# Mutations in a nanobody designed against a YlxR family protein

The target was a YlxR family protein from Actinomycetota.

Target sequence: MTPRRTCIGCRRVRPQDELVRVARTAQGELVLSRRQPGRGAWLCPGSPVCLAAAERRGGFARALRASVSAEAVATLRERLGA

Starting nanobody, numbered sequentially like the target: QVQLVESGGGLVQPGGSLRLSCAASGFTVRSYSMAWFRQAPGKEREGVSWLFPDTTAATYVDSVKDRFTISRHNANNTVYLQMNMLKPEDTAIYYCAAAKEPPYIRDPNSYEYWGQGTQVTVSS

Predicted starting complex, target first:
């Protein structure tokens, strides 16, 4: 059974195989990684709406329990093609 | 030695379907970012669809949404692109691409490995 995770944008619960994991590096960059240690934020792939909602509501900082700069989110948006 | 080999291209009428295959060797497709790009005559190579590592999560360029499906079959180390409701505008050489490090998914320069391409022609 695949663990289920909540998208930090739309707040819907989905199997984690249907989501991407965003992690924060020690330098404060947001990366897509299942291997980066620490907390993860889960997000619907290819959804500019979910990304924008997560940013607007402080969802990255809350899920990652760390500050998240606007630049870090902007770089993530470019990586995701949103 | 890393190799990507595309197959499954061909000539099809508008509205038809094709399934492209990208057989990989020298790495495990499960753990890589995998993508399909395409290049029409006289145009820049553009991203079509993307798979993220260790997940079934996928994304698509808007022009192919709901018509194309990318998938990964880990047992045979192959990525597929199911292409339905094909249009003349989909005519292009389709390339499989792979990156171990997280790429900027729309930037071809972010991908480490490429196949030689397979031609898809949708004749009107």

All structures and outcomes were computed, and none was confirmed by experiment.

## Trial 1

The D54E, T55V and Y104F variant was predicted to bind far better than the starting design and became the reference. In CDR2, T55 had hydrogen-bonded to the backbone of target D17 and L19; valine instead lay against target E18, L19 and V20, a largely nonpolar patch that plausibly suited it. Position 54 exchanged a backbone hydrogen bond to target R34 for packing against it. In CDR3, F104 kept tyrosine's contacts with target T75, E78 and R79, suggesting that the hydroxyl was dispensable. No single mutation could be credited.

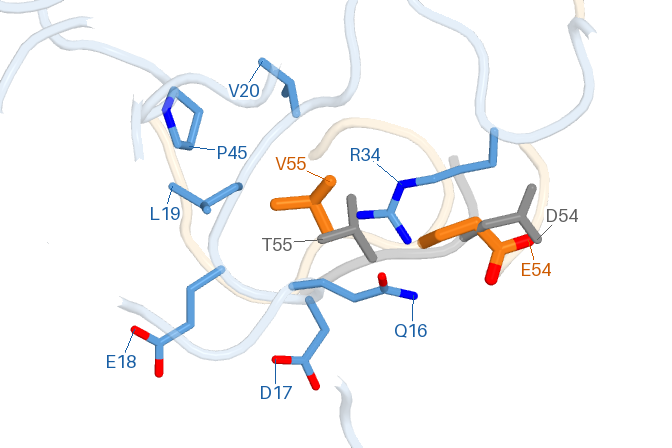
T55V and D54E beside target D17 to V20 and R34, with old side chains gray, new ones orange and target residues blue. Only one of the repeated predictions is pictured each time, with dashes for its possible hydrogen bonds; the text counts only contacts that most of the models share.

## Trial 2

The binder was changed by F52V, E54R and R106G, and a large impairment of binding was predicted. The variant could not be placed reliably on the target. In the reference, F52 met a hydrophobic cluster of target V20, L32, P45 and L80, which valine was probably too small to span. Arginine at 54 risked repulsion from target R34, while glycine removed the CDR3 side chain that had hydrogen-bonded to the backbone of target G81.

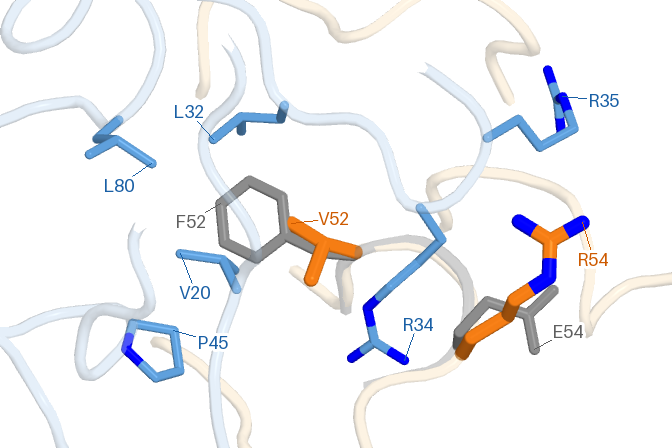
F52V and E54R, overlaid on the earlier pose, with target V20, L32, R34, P45 and L80.

## Trial 3

E54K, P102I and F104W together marked a large predicted regression from the reference. K54 only grazed target D17 and R34, perhaps because a positive charge was unwelcome beside arginine. In CDR3, I102 retained proline's contact with target L32 and its backbone hydrogen bond to target R79, and W104 met the same helix residues as phenylalanine. Binder F52 lost touch with target L32, but these modest shifts did not fully explain the decline.

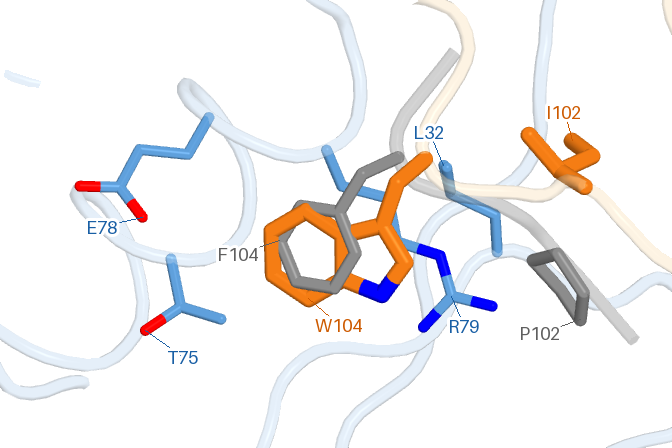
F104W and P102I with target L32, T75, E78 and R79.

## Trial 4

According to the prediction, E54Y and A57K made the binder better at holding the target, and both entered the reference. Y54 rested against target R34, as glutamate had. A57 had contacted target E18; the longer lysine kept that contact and also reached target P45. Added packing and a positive charge near a glutamate may have helped, although the two CDR2 mutations were not separated.

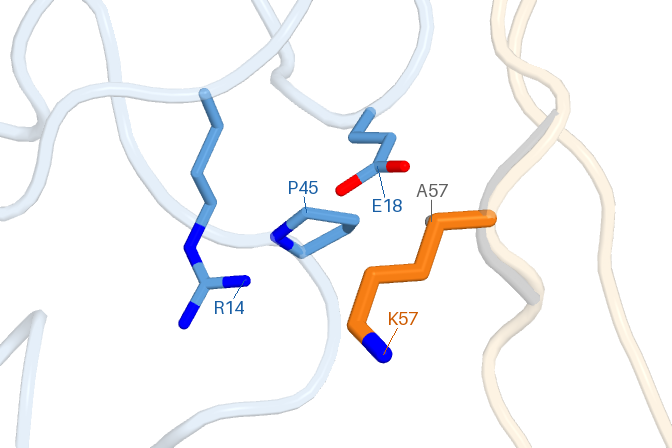
A57K with target R14, E18 and P45.

## Trial 5

F52Y with P103G seemed, in the model, to hurt binding greatly. Y52 kept the hydrophobic contacts of phenylalanine and added a hydrogen bond to the backbone of target L80, while G103 formed a backbone hydrogen bond to target R79. However, binder K57, T59 and P102 lost contact with target E18, G46 and L32, respectively, and binder K100 approached the like-charged target R35. The extra hydroxyl or a more flexible CDR3 may have shifted the fit, at a cost the new hydrogen bonds did not repay.

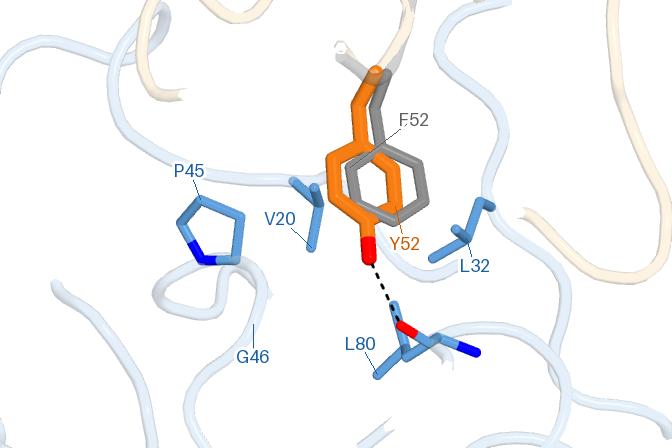
F52Y with target V20, L32, P45, G46 and L80.

## Trial 6

Given V55I and I105M, the binder was expected to bind far worse. No dependable complex emerged. V55 had rested against target E18 and V20, where even one more carbon may have caused crowding. I105 had touched target R79, L80 and G81 and shared a backbone hydrogen bond with that arginine. Flexible, unbranched methionine might have supported this arrangement less well.

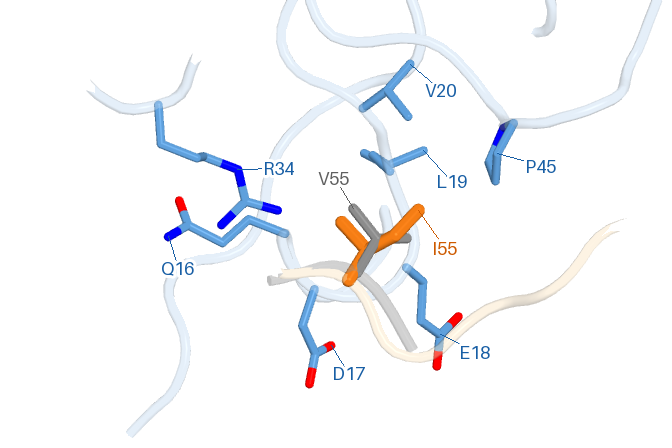
V55I with target D17 to V20, R34 and P45.

## Trial 7

The T56P and I105M variant was predicted to bind far worse than the reference. Its position on the target was uncertain. Binder T56 had hydrogen-bonded to the backbone of target D17 through both its main chain and its side chain. Proline has neither an amide hydrogen nor a hydroxyl, so it probably could not reproduce this arrangement. The recurrence of I105M left the cause ambiguous.

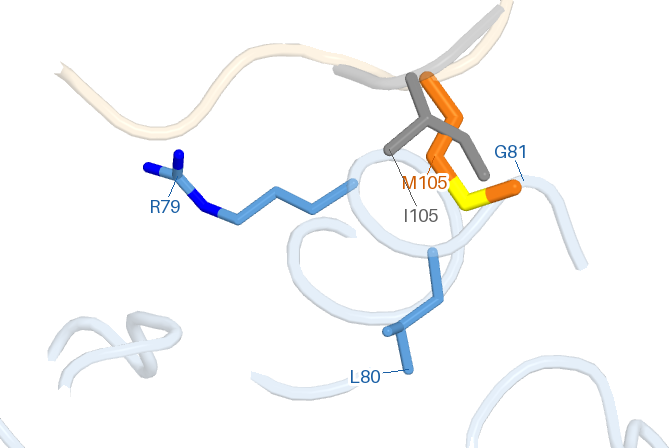
I105M, overlaid on the earlier pose, with target R79, L80 and G81.

## Trial 8

The binder received P53A, Y54E and T59V in CDR2, and the computed result was enhanced binding. This variant became the reference, retaining V55, K57 and F104. T59 had touched target G46 and hydrogen-bonded to its backbone; valine gave up the bond but contacted both P45 and G46 in that target loop. As at position 55, a nonpolar counterpart of threonine may have suited the surface. A53 made no lasting contact and E54 only brushed target D17 and R34, so any benefit from them was not evident in the contacts.

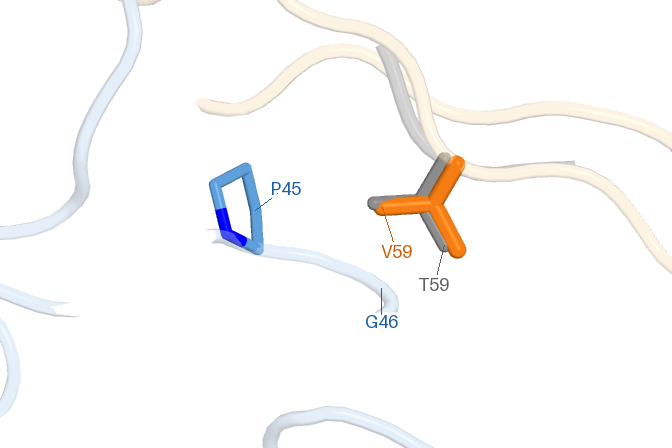
T59V with target P45 and G46.

## Trial 9

P102G and I105Y amounted to a large predicted step back from the reference. Both CDR3 positions kept their backbone hydrogen bonds to target R79, but G102 lost proline's contact with target L32, and Y105 touched target L80 without reaching G81. Binder V55 gained contact with target V20. The main-chain bonds alone appeared insufficient, and the loop probably also relied on proline's rigidity or isoleucine's shape.

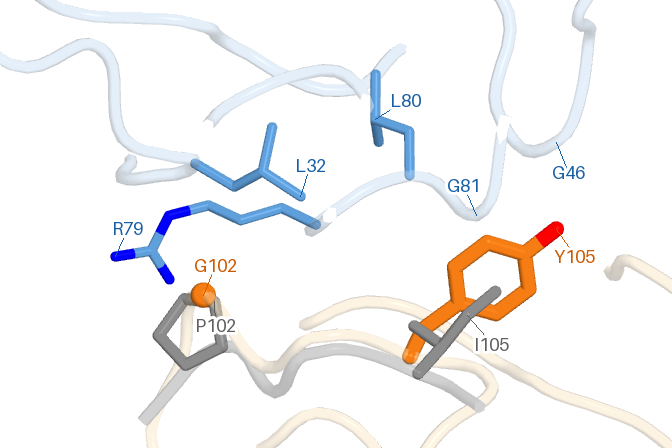
I105Y and P102G with target L32, R79, L80 and G81.

## Trial 10

In the prediction, T56N, K57T and R106W left the binder far worse at holding the target. The model settled on no clear binding mode. Asparagine can form hydrogen bonds, but its geometry may not have matched the backbone of target D17. Shortening K57 removed a charge close to target R14 but probably sacrificed packing with target E18 and P45. Tryptophan lacked the flexible reach with which binder R106 had met target G81.

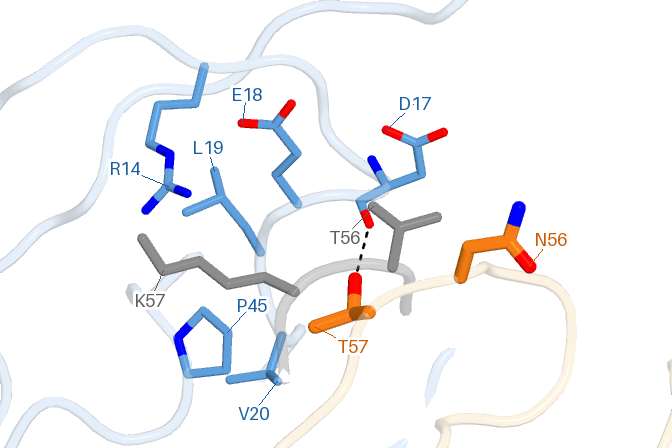
K57T and T56N with target R14, D17, E18 and P45.

## Trial 11

F52D with V59P appeared severely harmful to predicted binding. No trustworthy placement was found. Aspartate would have brought a charge into the hydrophobic cluster around target V20 and L80, where shedding its bound water would be costly. Proline may also have distorted the binder backbone where V59 had met target P45 and G46.

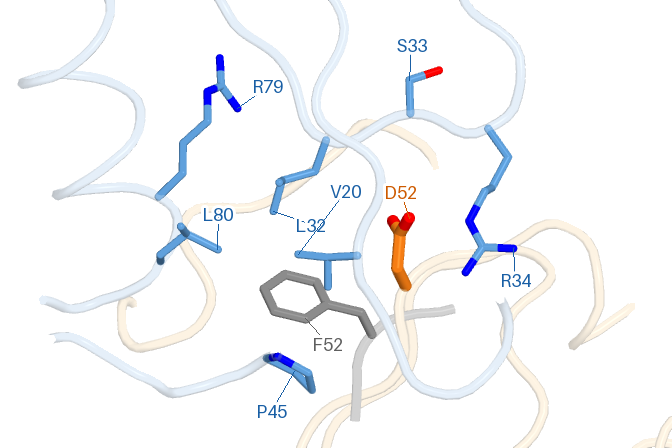
F52D with target V20, L32, P45 and L80.

## Trial 12

With F104L and R106K, the binder was expected to hold the target far less well. L104 still contacted target E78 and R79 but no longer T75, suggesting that an aromatic ring covered this helix better. K106 preserved arginine's contact and hydrogen bond with target G81. The visible change was small for so large a loss, and a cost from lysine could not be excluded.

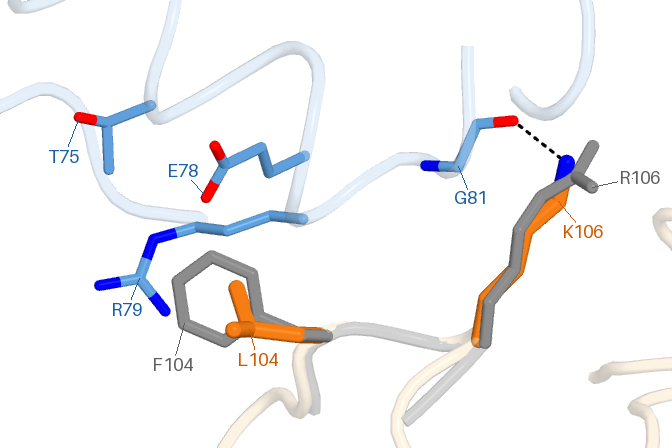
F104L and R106K with target T75, E78, R79 and G81.

## Trial 13

The F52N and I105V variant bound far worse according to the model. Its pose remained unresolved. Asparagine, although uncharged, offered a small polar group where F52 had covered the target's hydrophobic cluster. Valine kept isoleucine's branching but may have been too short to fill the space beside target L80 and G81.

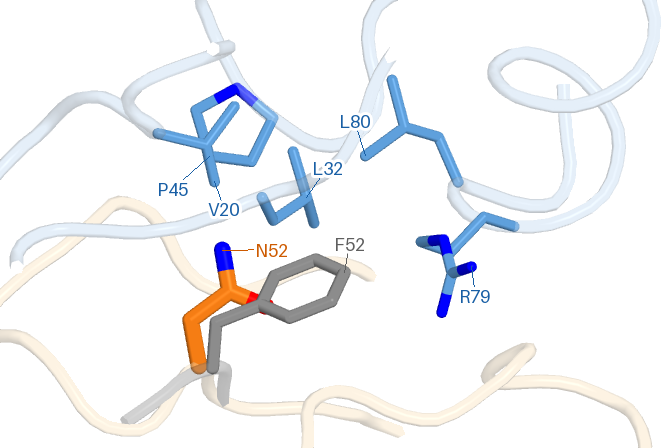
F52N, overlaid on the earlier pose, with target V20, L32, P45 and L80.

## Trial 14

F52S and P102L were introduced, and a steep fall in predicted binding followed. The complex could not be modelled with confidence. Binder F52 and P102 had both contacted target L32, from CDR2 and CDR3 respectively, so the mutations probably disturbed this spot from both sides. Serine offered little nonpolar surface, and leucine lacked proline's constraint on the backbone.

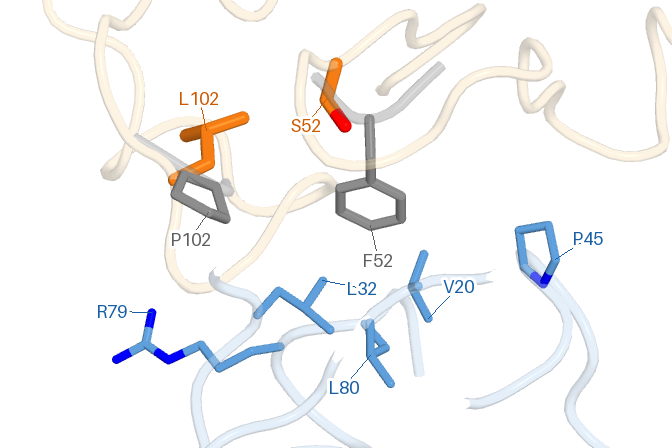
F52S and P102L with target V20, L32, P45, R79 and L80.

## Trial 15

V55Y, T56I and R106Y registered as a large predicted setback against the reference. No reliable pose was obtained. Tyrosine was perhaps too bulky where V55 had lain against target E18 and L19. Isoleucine lacked the hydroxyl that T56 had offered target D17, and a rigid ring at binder position 106 may have been unable to bond with target G81.

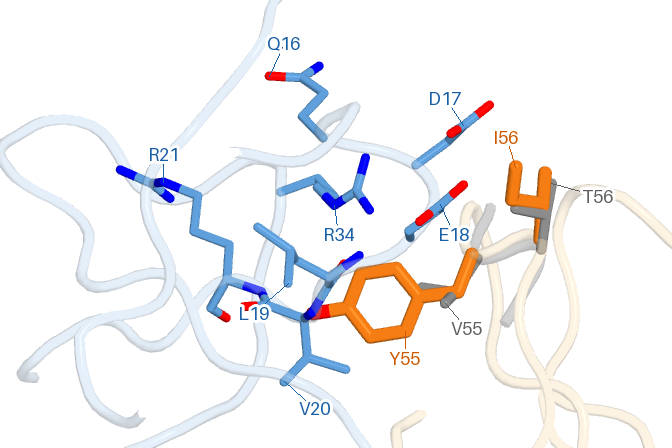
V55Y and T56I, overlaid on the earlier pose, with target D17 to V20.

## Trial 16

By the model's account, E54D, T56I and V59A greatly weakened the binder's hold. The docking arrangement was left in doubt. E54 had made only marginal contact, and aspartate had been accommodated in the starting design, so the other mutations were likelier causes. T56I again removed the hydroxyl bonded to target D17, while alanine offered less surface to target P45 and G46.

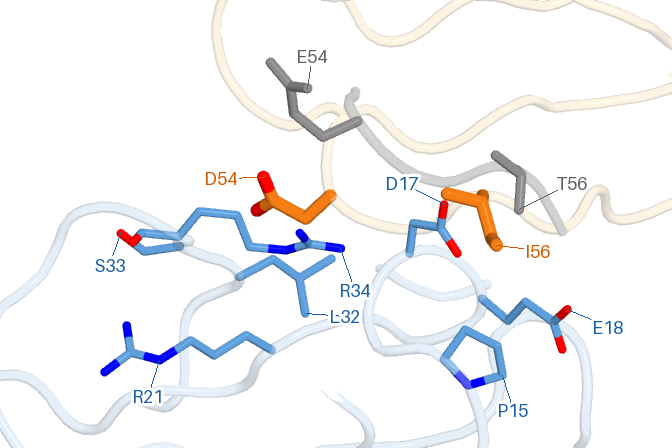
E54D and T56I, overlaid on the earlier pose, with target D17, E18 and R34.

## Trial 17

F52I, T56L and I105F looked highly damaging to modelled binding. The variant found no well-defined position. All three new side chains were hydrophobic, but isoleucine lacked the broad ring of F52, leucine could not supply the side-chain hydrogen bond to target D17, and phenylalanine may have fitted poorly beside target L80. Hydrophobicity alone did not appear to replace shape and polar contacts.

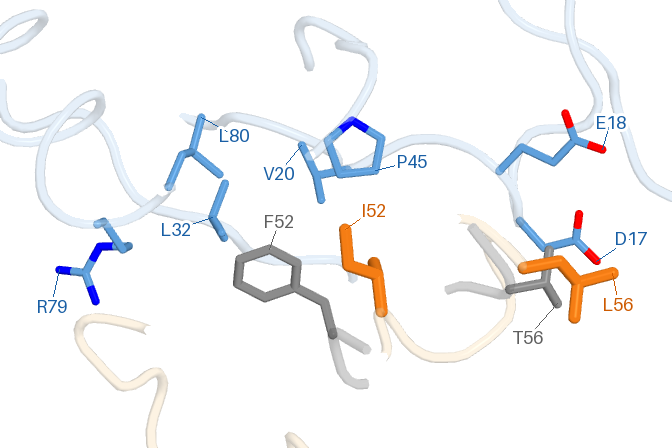
F52I and T56L, overlaid on the earlier pose, with target D17, V20, L32, P45 and L80.

## Trial 18

Carrying T56Y and P102L, the binder was predicted to bind far worse. Y56 kept the main-chain hydrogen bond with target D17 but lost threonine's side-chain bond and packing, presumably because its hydroxyl lay too far out. L102 made no persistent target contact. Binder F52 also lost target L80, and binder K100 moved near the like-charged target R35, suggesting a wider shift in the fit.

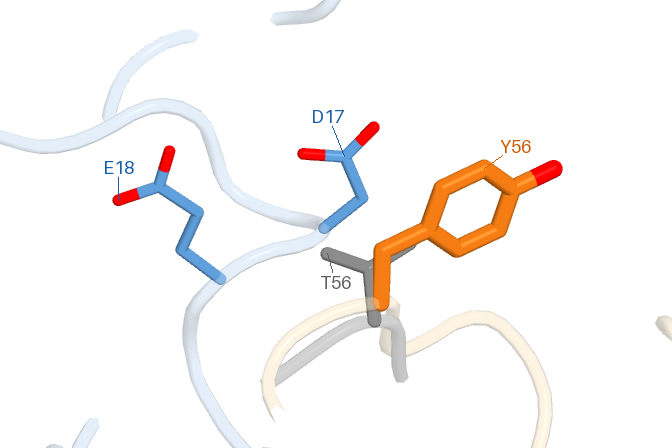
T56Y with target D17 and E18.

## What the predictions favored

The best design overall came from trial 8. It carried P53A, D54E, T55V, A57K, T59V and Y104F, had a confidently modelled interface, and was predicted to bind far better than the starting design.

Final sequence: QVQLVESGGGLVQPGGSLRLSCAASGFTVRSYSMAWFRQAPGKEREGVSWLFAEVTKAVYVDSVKDRFTISRHNANNTVYLQMNMLKPEDTAIYYCAAAKEPPFIRDPNSYEYWGQGTQVTVSS

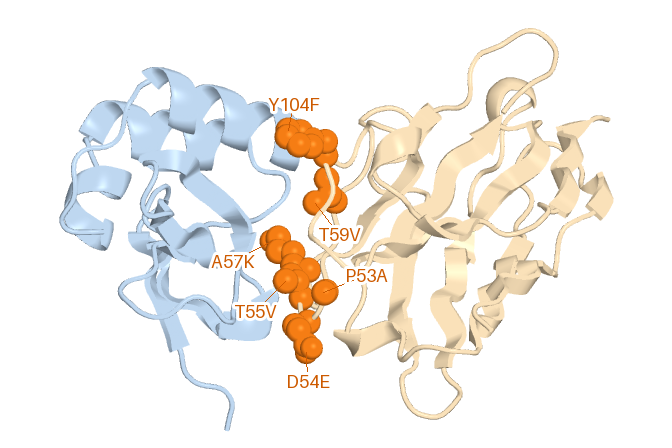
The final complex, with the target pale blue, the binder pale orange and side chains differing from the start as orange spheres.

In CDR2, the predictions favored phenylalanine at 52 against target V20, L32, P45 and L80, and threonine at 56 for hydrogen bonding to the backbone of target D17. They favored compact valines at 55, beside target E18 and L19, and at 59, beside target P45 and G46. Lysine at 57 reached target E18 and P45 despite the nearby target R14. Position 54 accepted glutamate or tyrosine.

In CDR3, they favored proline at 102 against target L32, phenylalanine at 104 along the target helix, isoleucine at 105 against target L80 and G81, and arginine at 106 bonded to target G81. The main chain at 102 and 105 anchored this loop to target R79.

The predictions disfavored every variant that replaced binder F52, T56, P102, I105 or R106, even conservatively, as well as those with a positive charge at 54 or a side chain larger than valine at 55. Because mutations always came in groups, these individual preferences remained inferences. Overall, the models favored close nonpolar packing around preserved hydrogen bonds to the target's backbone.